Side-chain substitutions in a nanobody directed at a bacterial DUF2442 domain-containing protein

The site considered here poses a mixed chemical problem. Acidic target residues (E32, D66, E70) lie close to lysines (K34, K78), and between them sit greasy side chains such as F38 and F71. A binder must therefore pair charges of both signs while also covering hydrophobic surface. The target is a DUF2442 domain-containing protein from Bacteria, and the binder is a nanobody whose three variable loops (CDR1 to CDR3) face it. Numbering is sequential along each chain shown.

Target sequence: MLHITSAKYLSGYKLWIAFDDGTSGEVDLANELKGSMFEPLKDLAEFQNVSVDPELETIVWPNGADLAPEFLKALQSKQSV

Starting nanobody sequence: QVQLVQSGGGLVQAGGSLRLSCAASVRDLSGYMMGWYRQAPGKQRELVADITQGGSTDYADSGKGRFTISRDNAKNTVYLQMNRLKPEDTAVYYCHALNARSPSGEAWGQGTQVTVSS

Predicted structure:
């Protein structure tokens, strides 16, 4: 099972994500903030409040939004050239 | 648990078009990254196209410019429009769904045969 070990805000809607498989990379979430749970995160002040939840072992925001590690890995891979 | 039911496919002559459909069992597909993969005899399953929950698309070089992935969240359905088909596009095509939120999960459709005759 893939887990997130750390997350760091970079700029815009970009994060640096580290996984427990030893890989890390940038993900851009600008086009992924859709739906009632994610719409509030378009406010960059709210977006920057991301953290790694020690129980879920993935990124979460204070409003309860989360994203699965497997999705973040898939997105990071697509965005890498 | 997501169930994916595919339709479309079949036999078509080279140069022709087909549209594949994949209907999902969930109430809200909008939280899923959707994709199409294909597997020809004796080859590994390969990505054809995918579309993120936010609508960002990506295409394999083999179908770029000829294939279009789209989603209709109101109908919980994803489509692959395939134009200017070639014999090398002959394969079983599989729909794929990946949950973007926790808990993670994925599902595969049953597969749809596409055969392109010369």
């Amino acid at each position: 099972m893939l887990h997130i070990t750390s997350a760091k805000y970079l700029s815009g809607y970009k994060l640096w994500i580290a996984f427990d498989d030893g890989t890390s990379g940038e993900v851009d979430l600008a086009n992924e903030l859709k739906g009632s749970m994610f719409e509030p995160l378009k406010d960059l002040a709210e977006f920057q409040n991301v953290s790694v939840d020690p129980e879920l072992e993935t990124i979460v925001w204070p409003n309860g939004a989360d994203l699965a590690p497997e999705f973040l890995k898939a997105l990071q891979s697509k965005q890498s050239v | 648990q997501v169930q994916l039911v595919q339709s479309g496919g079949g036999l078509v002559q080279a140069g022709g078009s087909l549209r594949l459909s994949c209907a999902a069992s969930v109430r809200d597909l909008s939280g899923y990254m959707m994709g199409w993969y294909r597997q020809a005899p004796g080859k590994q399953r390969e990505l054809v196209a995918d579309i993120t929950q936010g609508g960002s698309t990506d295409y394999a070089d083999s179908g770029k410019g000829r294939f279009t992935i789209s989603r209709d969240n109101a109908k919980n359905t994803v489509y692959l429009q395939m134009n200017r088909l070639k014999p090398e596009d002959t394969a079983v095509y599989y729909c794929h769904a990946l949950n973007a939120r926790s808990p993670s999960g994925e599902a595969w459709g049953q597969g749809t045969q596409v055969t392109v005759s010369s």

All structures and binding outcomes below are model predictions, and experiments might show something different.

In the starting model, D50 of the binder formed a salt bridge with target K78, and R101 formed one with target D66. CDR2 residues T52, Q53 and G54 hydrogen-bonded around target E32, while M33, L98 and A100 supplied nonpolar contact. Each trial below altered three binder positions at once and was compared with the running best, which at first was the starting design.

1. Trial 1 combined Q to Y at position 53, S to I at position 56 (both CDR2) and A to G at position 100 (CDR3). Q53 had hydrogen-bonded through its side chain to the backbone of target E32 and rested on F71. S56 had only grazed the target, and A100 had paired backbone to backbone with A68 while touching F71. Scored the triple variant; strongly detrimental, by prediction. The running best was kept. The model gave no reliable placement for the new residues, so their contacts cannot be read. The bulkier side chains at 53 and 56 may have fitted poorly, though the substitutions were not separated.

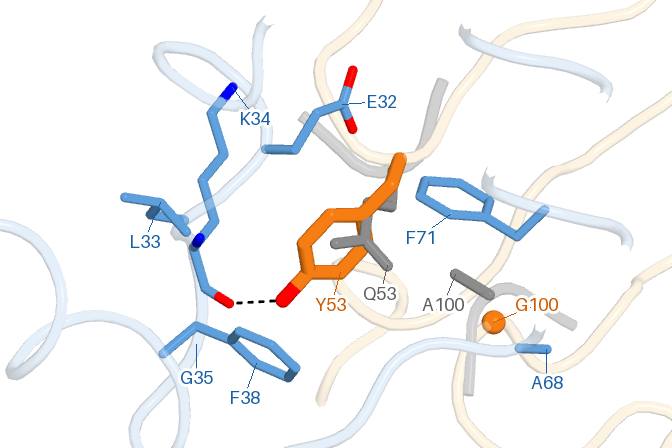
Close-up of Q to Y at position 53 and A to G at position 100, with the old side chains gray, the new ones orange and target residues including E32, A68 and F71 blue. Dashes in these pictures mark polar contacts in a single prediction; some don't hold up in repeat predictions, and the text doesn't count them.

2. Trial 2 combined D to T at position 50, T to Q at position 52 (both CDR2) and S to N at position 102 (CDR3). D50 had held the salt bridge with target K78, T52 had hydrogen-bonded to E32 and lain against E32 and K78, and the backbone of S102 had hydrogen-bonded to D66. Binding to the target after these substitutions: much reduced, tentatively, in the model. The running best stood. No trustworthy pose emerged. Threonine carries no charge to offer K78, so loss of that salt bridge is a plausible contributor.

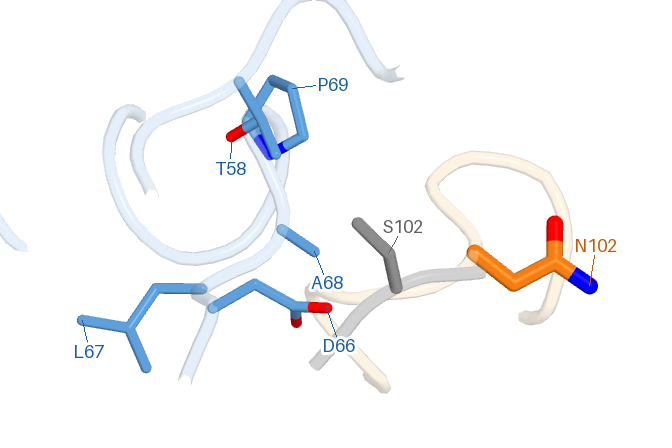
Close-up of S to N at position 102, laid onto the earlier design's pose, with target residues including D66, L67 and A68.

3. Trial 3 combined three CDR2 substitutions: T to S at position 52, G to S at position 54 and D to G at position 58. T52 had contacted target E32 and K78, the backbone of G54 had hydrogen-bonded to E32 and K34, and D58 had lightly approached K78. Relative to the running best, the trio was predicted to disfavor complex formation strongly, and it was not carried forward. The variant's interface could not be resolved with confidence. Removing the negative charge of D58 near K78 may have cost something, but the contacts do not settle the matter.

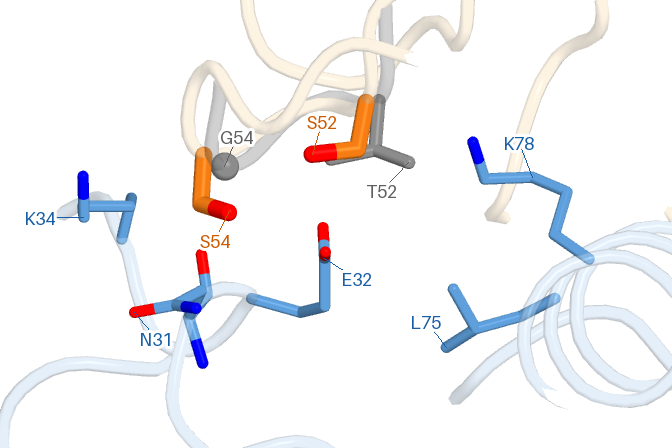
Close-up of G to S at position 54 and T to S at position 52, laid onto the earlier design's pose, with target residues including N31, E32, K34 and K78.

4. Trial 4 combined G to L at position 54 (CDR2) with L to H at position 98 and S to N at position 102 (both CDR3). The backbone of G54 had hydrogen-bonded to target E32 and K34, L98 had rested on E70, and the backbone of S102 had hydrogen-bonded to D66. A change was made to the binder at these three sites; the predicted outcome for binding was a steep decline. The running best remained in place. The new contacts were left undefined. A leucine at 54 brings a greasy side chain to a charged part of the target, which may have been unfavorable.

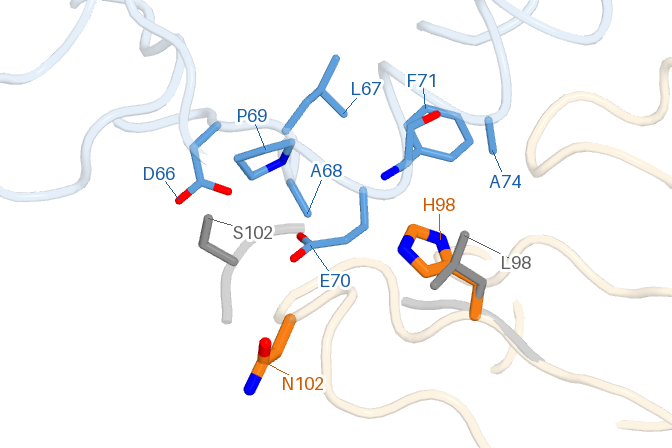
Close-up of S to N at position 102 and L to H at position 98, laid onto the earlier design's pose, with target residues including D66, A68, E70 and F71.

5. Trial 5 combined T to V at position 52 (CDR2) with L to R at position 98 and S to H at position 104 (both CDR3). T52 had hydrogen-bonded to target E32, L98 had rested on E70, and S104 had both hydrogen-bonded to E70 and lain against it. Scored this variant; detrimental by a wide margin, according to the model. The running best was retained. Nothing dependable could be said about where the new side chains went. Valine cannot hydrogen-bond through its side chain, so the link from position 52 to E32 would be lost.

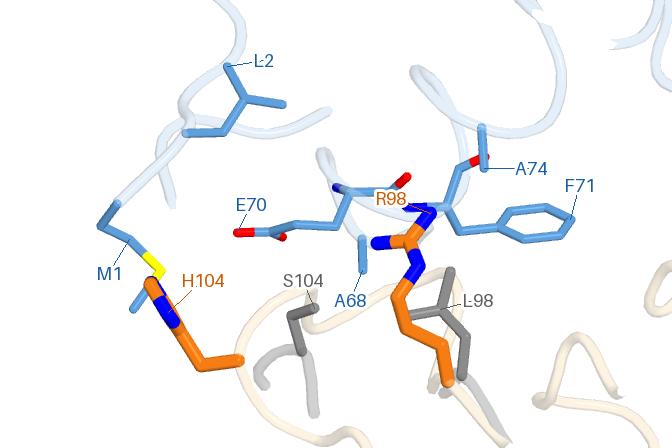
Close-up of S to H at position 104 and L to R at position 98, laid onto the earlier design's pose, with target residues including M1, A68, E70 and F71.

6. Trial 6 combined M to Q at position 33 (CDR1) with T to K at position 52 and S to Y at position 56 (both CDR2). M33 had covered target F71 and K78, T52 had contacted E32 and K78, and S56 had made only glancing contact. Binding to the target after these substitutions: greatly reduced, tentatively, by computation. They were not adopted. The predicted complex was too uncertain to interpret. Lysine at 52 would place a positive charge in the neighborhood of K78, and that repulsion may have weighed against it.

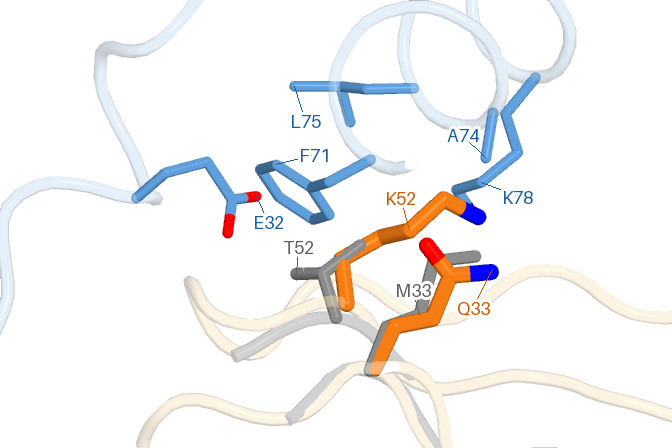
Close-up of T to K at position 52 and M to Q at position 33, laid onto the earlier design's pose, with target residues including E32, F71, A74 and K78.

7. Trial 7 combined G to E at position 54 (CDR2) with R to S at position 101 and S to A at position 104 (both CDR3). The backbone of G54 had hydrogen-bonded to target E32 and K34, R101 had formed a salt bridge with D66 and lain against F38, and S104 had hydrogen-bonded to E70. Relative to the running best, the set was predicted to disfavor complex formation by a large margin, and the running best was unchanged. The model settled on no clear interface. Serine at 101 cannot replace the positive charge opposite D66, a likely part of the loss.

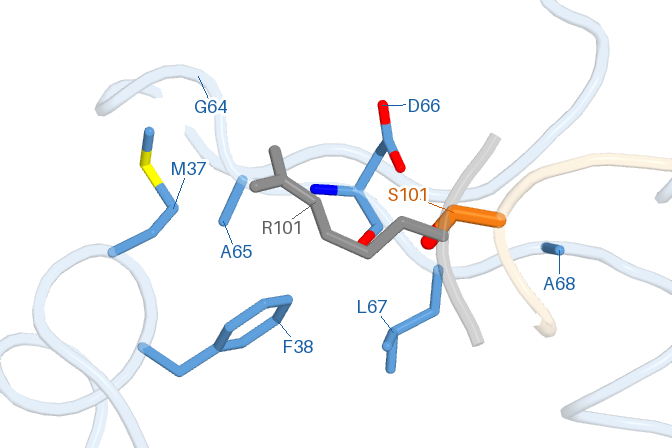
Close-up of R to S at position 101, laid onto the earlier design's pose, with target residues including F38, D66, L67 and A68.

8. Trial 8 combined G to S at position 54 and D to W at position 58 (both CDR2) with S to L at position 104 (CDR3). The backbone of G54 had hydrogen-bonded to target E32 and K34, D58 had barely reached K78, and S104 had hydrogen-bonded to E70. A change was made to the binder at these sites; the predicted outcome for binding was an improvement, and this variant became the running best. S54 now hydrogen-bonded to E32 and, through its side chain, to the backbone of N31. W58 lay against K78, and L104 exchanged its hydrogen bond for contact with M1 and E70. S56 also gained a hydrogen bond to E32, while M33 lost its contact with K78. The added polar contacts around E32 may have helped, but no single substitution can be credited.

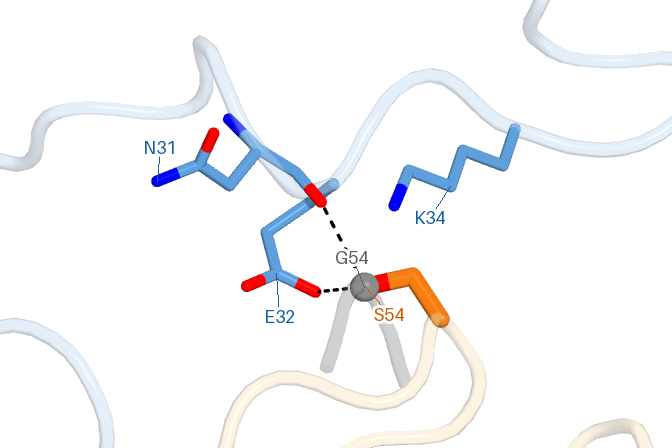
Close-up of G to S at position 54, with target residues N31, E32 and K34.

9. Trial 9 combined M to L at position 33 (CDR1) with R to L at position 101 and L to Y at position 104 (both CDR3). M33 had rested on target F71, L104 had touched M1 and E70, and R101 had contacted F38, bonded to the backbone of G64 and kept its salt bridge with D66. Scored the variant; heavily detrimental, as modelled. The running best from trial 8 was kept. The new side chains had no well-defined positions. Leucine at 101 would leave D66 without its charged partner, which probably contributed.

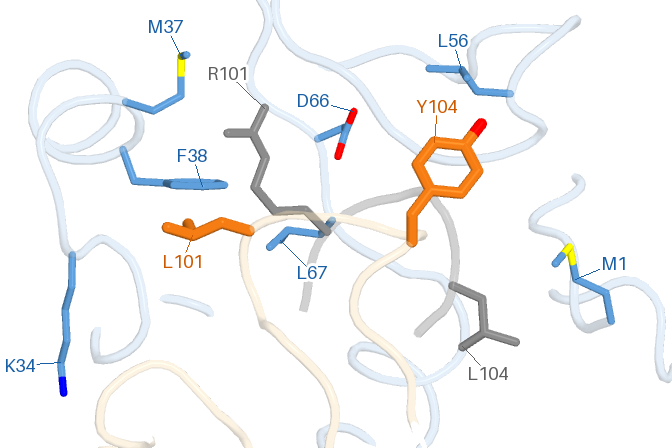
Close-up of R to L at position 101 and L to Y at position 104, with target residues including M1, F38, D66 and L67.

10. Trial 10 combined T to I at position 52 and S to G at position 54 (both CDR2) with S to D at position 102 (CDR3). T52 and S54 had each hydrogen-bonded to target E32, and S102 had hydrogen-bonded to D66, partly through its backbone. Binding to the target after these substitutions: sharply reduced, tentatively, in the prediction. The running best stood. No pose was firm enough to analyze. Aspartate at 102 would set one negative charge near another at D66, a likely source of repulsion.

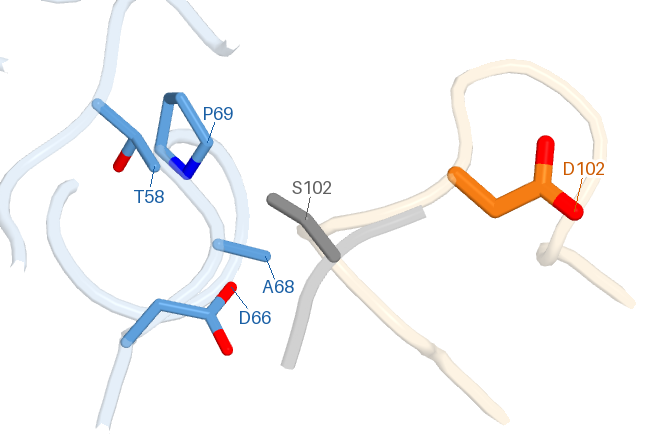
Close-up of S to D at position 102, laid onto the earlier design's pose, with target residues T58, D66, A68 and P69.

11. Trial 11 combined S to V at position 54 and S to T at position 56 (both CDR2) with N to D at position 99 (CDR3). S54 had hydrogen-bonded to target E32 and to the backbone of N31, S56 had hydrogen-bonded to E32, and N99 had merely brushed A68 and F71. Relative to the running best, the trio was predicted to disfavor complex formation strongly, so it was set aside. Here the contacts could be read. V54 still lay against E32 and K34 but made no hydrogen bonds, T56 kept its bond to E32, and D99 touched little. Elsewhere S102 lost its hydrogen bonds to D66, although R101 gained one to the D66 backbone. The net loss of polar contacts is consistent with the decline.

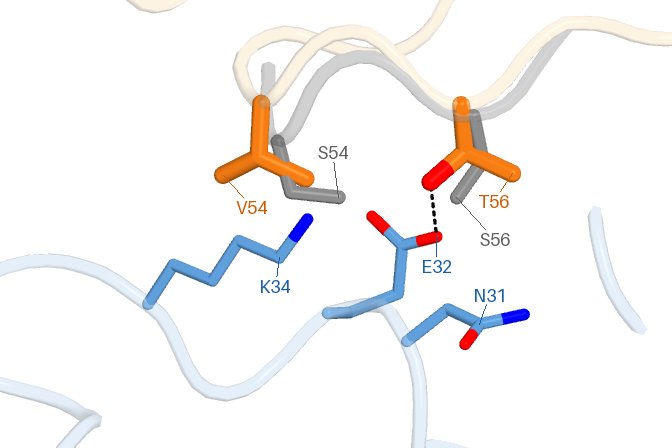
Close-up of S to V at position 54 and S to T at position 56, with target residues N31, E32 and K34.

12. Trial 12 combined T to S at position 52 and Q to F at position 53 (both CDR2) with A to G at position 100 (CDR3). T52 had hydrogen-bonded to target E32, Q53 had lain against F71, and A100 had paired with the A68 backbone and touched F71. A change was made to the binder at these sites; the predicted outcome for binding was a severe decline. The running best was retained. The model offered no dependable view of the altered interface, and the contacts do not explain the result.

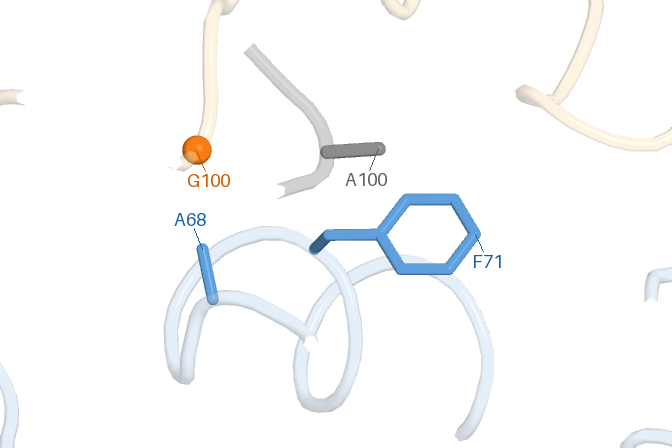
Close-up of A to G at position 100, laid onto the earlier design's pose, with target residues A68 and F71.

13. Trial 13 combined S to R at position 54 (CDR2) with L to I at position 98 and R to H at position 101 (both CDR3). S54 had hydrogen-bonded to target E32 and the N31 backbone, L98 had rested on E70, and R101 had held the salt bridge with D66. Scored the variant; markedly detrimental, on the model's estimate. It was not carried forward. The binding arrangement stayed unresolved. Histidine is smaller than arginine and often uncharged, so a weaker hold on D66 is one plausible reason.

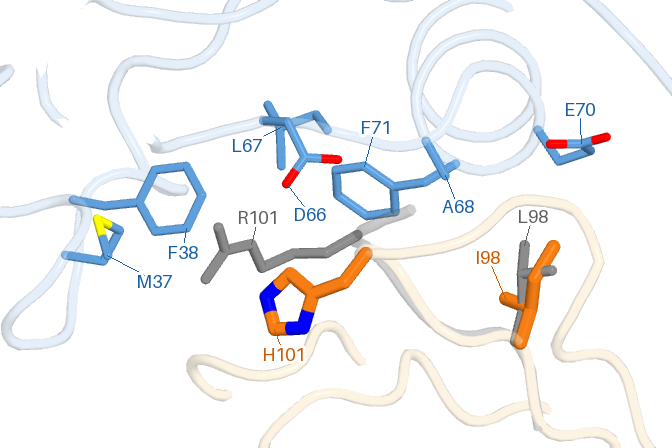
Close-up of R to H at position 101 and L to I at position 98, laid onto the earlier design's pose, with target residues including F38, D66, E70 and F71.

14. Trial 14 combined three CDR3 substitutions: N to V at position 99, A to G at position 100 and L to S at position 104. N99 had barely met target A68 and F71, A100 had paired with the A68 backbone and touched F71, and L104 had contacted M1 and E70. Binding to the target after these substitutions: greatly improved, tentatively, by prediction, and the variant became the running best. The binder's pose shifted. V99 now rested on F38 and took over the backbone pairing with A68, G100 made only light contact, and S104 had no steady contact. In CDR2, the backbone of Q53 gained a hydrogen bond to E32. Valine's nonpolar side chain suits F38 better than asparagine's, though the shift and the joint substitutions prevent firm credit.

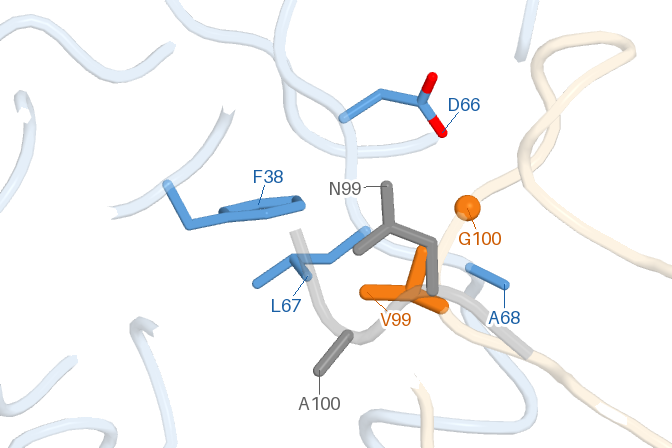
Close-up of N to V at position 99 and A to G at position 100, with the old binder laid onto the new pose and target residues F38, D66, L67 and A68.

15. Trial 15 combined S to K at position 56 (CDR2) with L to N at position 98 and R to T at position 101 (both CDR3). In the shifted pose, S56 only skimmed target K78, and L98 covered A68, E70 and F71. R101 now formed its salt bridge with E70, bonded to the L2 backbone, and touched M1, T58, A68 and P69. Relative to the running best, the set was predicted to disfavor complex formation very strongly. The trial 14 design was kept. No reliable contacts could be assigned. Threonine at 101 would abandon the charge pairing with E70, a likely contributor.

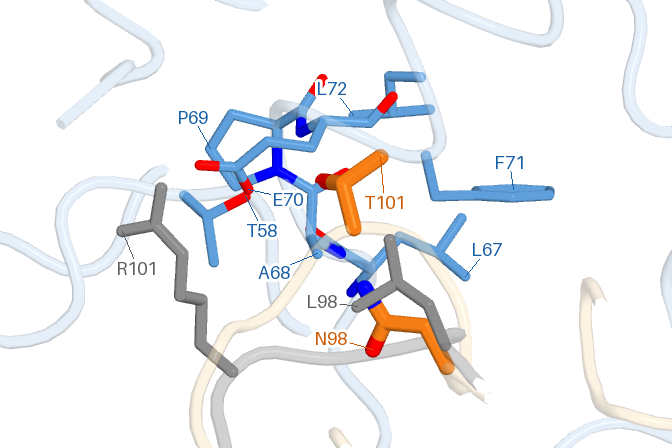
Close-up of R to T at position 101 and L to N at position 98, laid onto the earlier design's pose, with target residues including T58, A68, E70 and F71.

16. Trial 16 combined G to T at position 31 (CDR1), S to G at position 54 (CDR2) and R to H at position 101 (CDR3). G31 had brushed target K34 and G35, S54 had hydrogen-bonded to E32 and touched N31, and R101 had held E70 and the L2 backbone. A change was made to the binder at these sites; the predicted outcome for binding was a large decline. The running best was unchanged. The model did not commit to a pose. Glycine at 54 has no side chain with which to hydrogen-bond, which may have added to the loss.

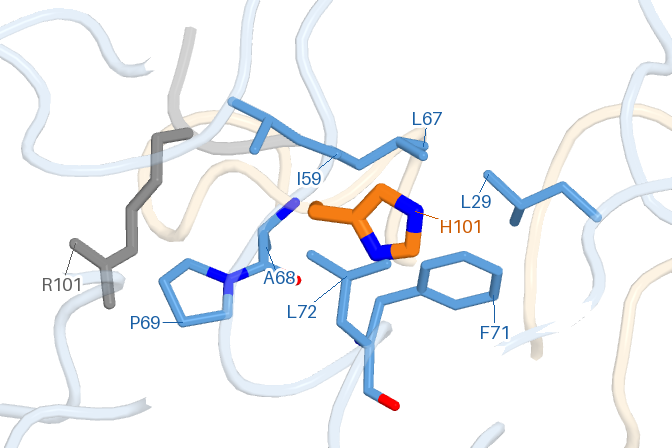
Close-up of R to H at position 101, laid onto the earlier design's pose, with target residues including L67, A68, P69 and F71.

17. Trial 17 combined G to M at position 31 (CDR1) with R to F at position 101 and S to I at position 102 (both CDR3). G31 had made slight contact with target K34 and G35, R101 had formed the salt bridge with E70, and S102 had hydrogen-bonded to D66. Scored the variant; profoundly detrimental, in the computed ranking. The running best stood. The substituted loops could not be placed with assurance. Phenylalanine and isoleucine would put nonpolar side chains where charged and polar ones had met acidic residues, a probable mismatch.

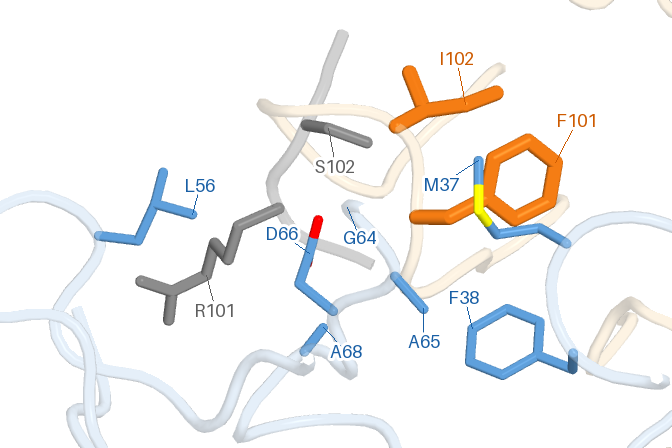
Close-up of R to F at position 101 and S to I at position 102, laid onto the earlier design's pose, with target residues including F38, G64, D66 and A68.

18. Trial 18 combined Q to Y at position 53 (CDR2) with V to Y at position 99 and G to K at position 100 (both CDR3). Q53 had hydrogen-bonded through its backbone to target E32 and lain against E32, K34 and F71. V99 had covered F38 and paired with the A68 backbone, and G100 had lightly met D66, L67 and A68. Binding to the target after these substitutions: severely reduced, tentatively, in the model. They were not adopted. The resulting interface was indistinct. All three new side chains are larger than the old, so crowding is a reasonable inference.

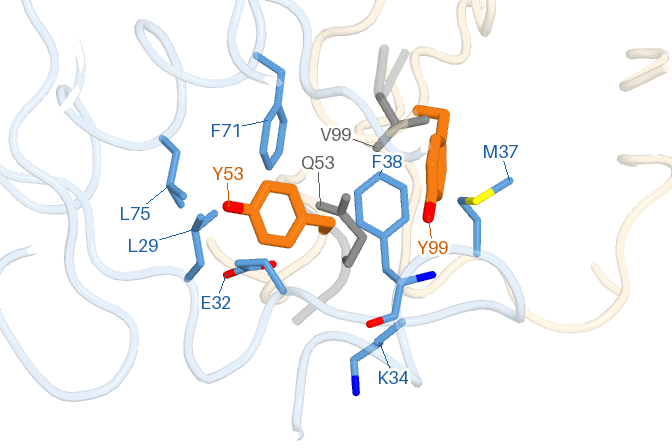
Close-up of V to Y at position 99 and Q to Y at position 53, laid onto the earlier design's pose, with target residues including E32, K34, F38 and F71.

19. Trial 19 combined M to K at position 33 (CDR1), S to I at position 54 (CDR2) and R to K at position 101 (CDR3). M33 had rested on target F71 and A74, S54 had hydrogen-bonded to E32, and R101 had formed the salt bridge with E70 along with its wider contacts. Relative to the running best, the trio was predicted to disfavor complex formation by a wide margin, and the trial 14 design was retained. Its contacts could not be determined. Lysine at 33 would set a charge against the nonpolar surface of F71 and A74, which may have been costly.

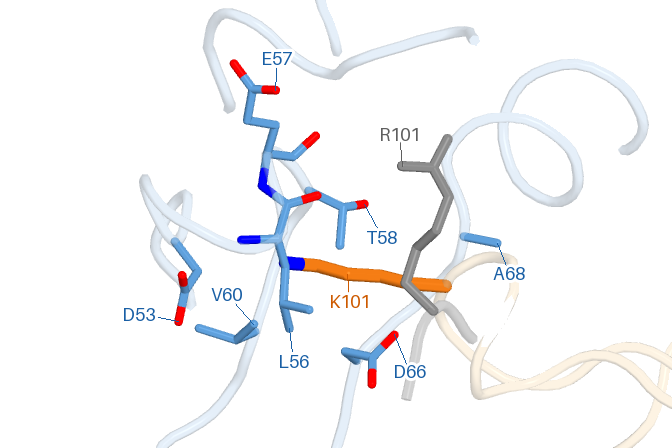
Close-up of R to K at position 101, laid onto the earlier design's pose, with target residues including T58, D66 and A68.

The best design overall was therefore that of trial 14, predicted to bind far better than the starting nanobody. It differed from the start by G to S at 54, D to W at 58, N to V at 99 and A to G at 100; position 104 had returned to serine.

Final nanobody sequence: QVQLVQSGGGLVQAGGSLRLSCAASVRDLSGYMMGWYRQAPGKQRELVADITQSGSTWYADSGKGRFTISRDNAKNTVYLQMNRLKPEDTAVYYCHALVGRSPSGEAWGQGTQVTVSS

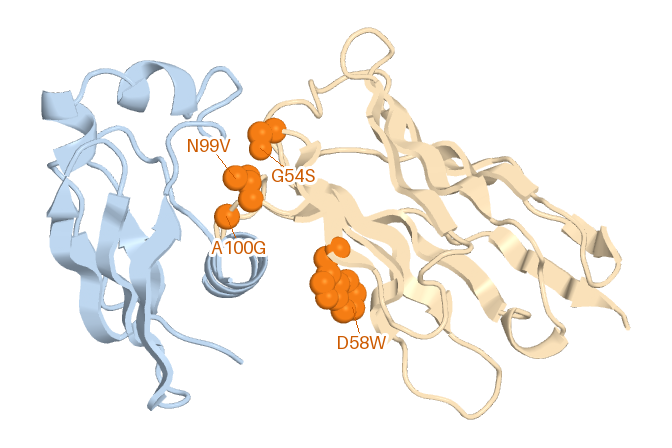
The whole final complex, with the target pale blue, the binder pale orange and the side chains that differ from the start shown as orange spheres.

What this target wants from a binder can be stated only as what the predictions favor, because every trial changed three positions together. The clearest pattern is at position 101 in CDR3. Arginine there paired first with target D66 and later with E70, and every variant that replaced it, even with lysine, fared far worse. A long, positively charged side chain is favored, and arginine in particular. Beside it, S102 is best kept as a small polar residue facing D66; asparagine, aspartate and isoleucine all appeared in failing sets.

In CDR2, the predictions favor D50 opposite K78 and a compact polar group around E32, formed by T52, Q53 and S54. Serine at 54 belongs to the best design, yet it also appeared in a failing set, so its value may depend on its neighbors. Greasy or charged replacements at 54 fared badly, as did aromatic ones at 53. At 52 even serine failed, in mixed company.

Nonpolar contact is favored at M33 and L98, which cover F71 and its surroundings, and at V99, which rests on F38. Shape seems to matter as well as greasiness, since sets with leucine at 33 or isoleucine at 98 also failed. Glycine at 100 occurred in both failing and successful sets, so it should be judged only together with its neighbors. Position 104 tolerated serine or leucine and carries little of the final interface.

The predictions thus advise against removing the charge at 101, adding negative charge near D66 or positive charge near K78, and placing bulky side chains at 53 or 99.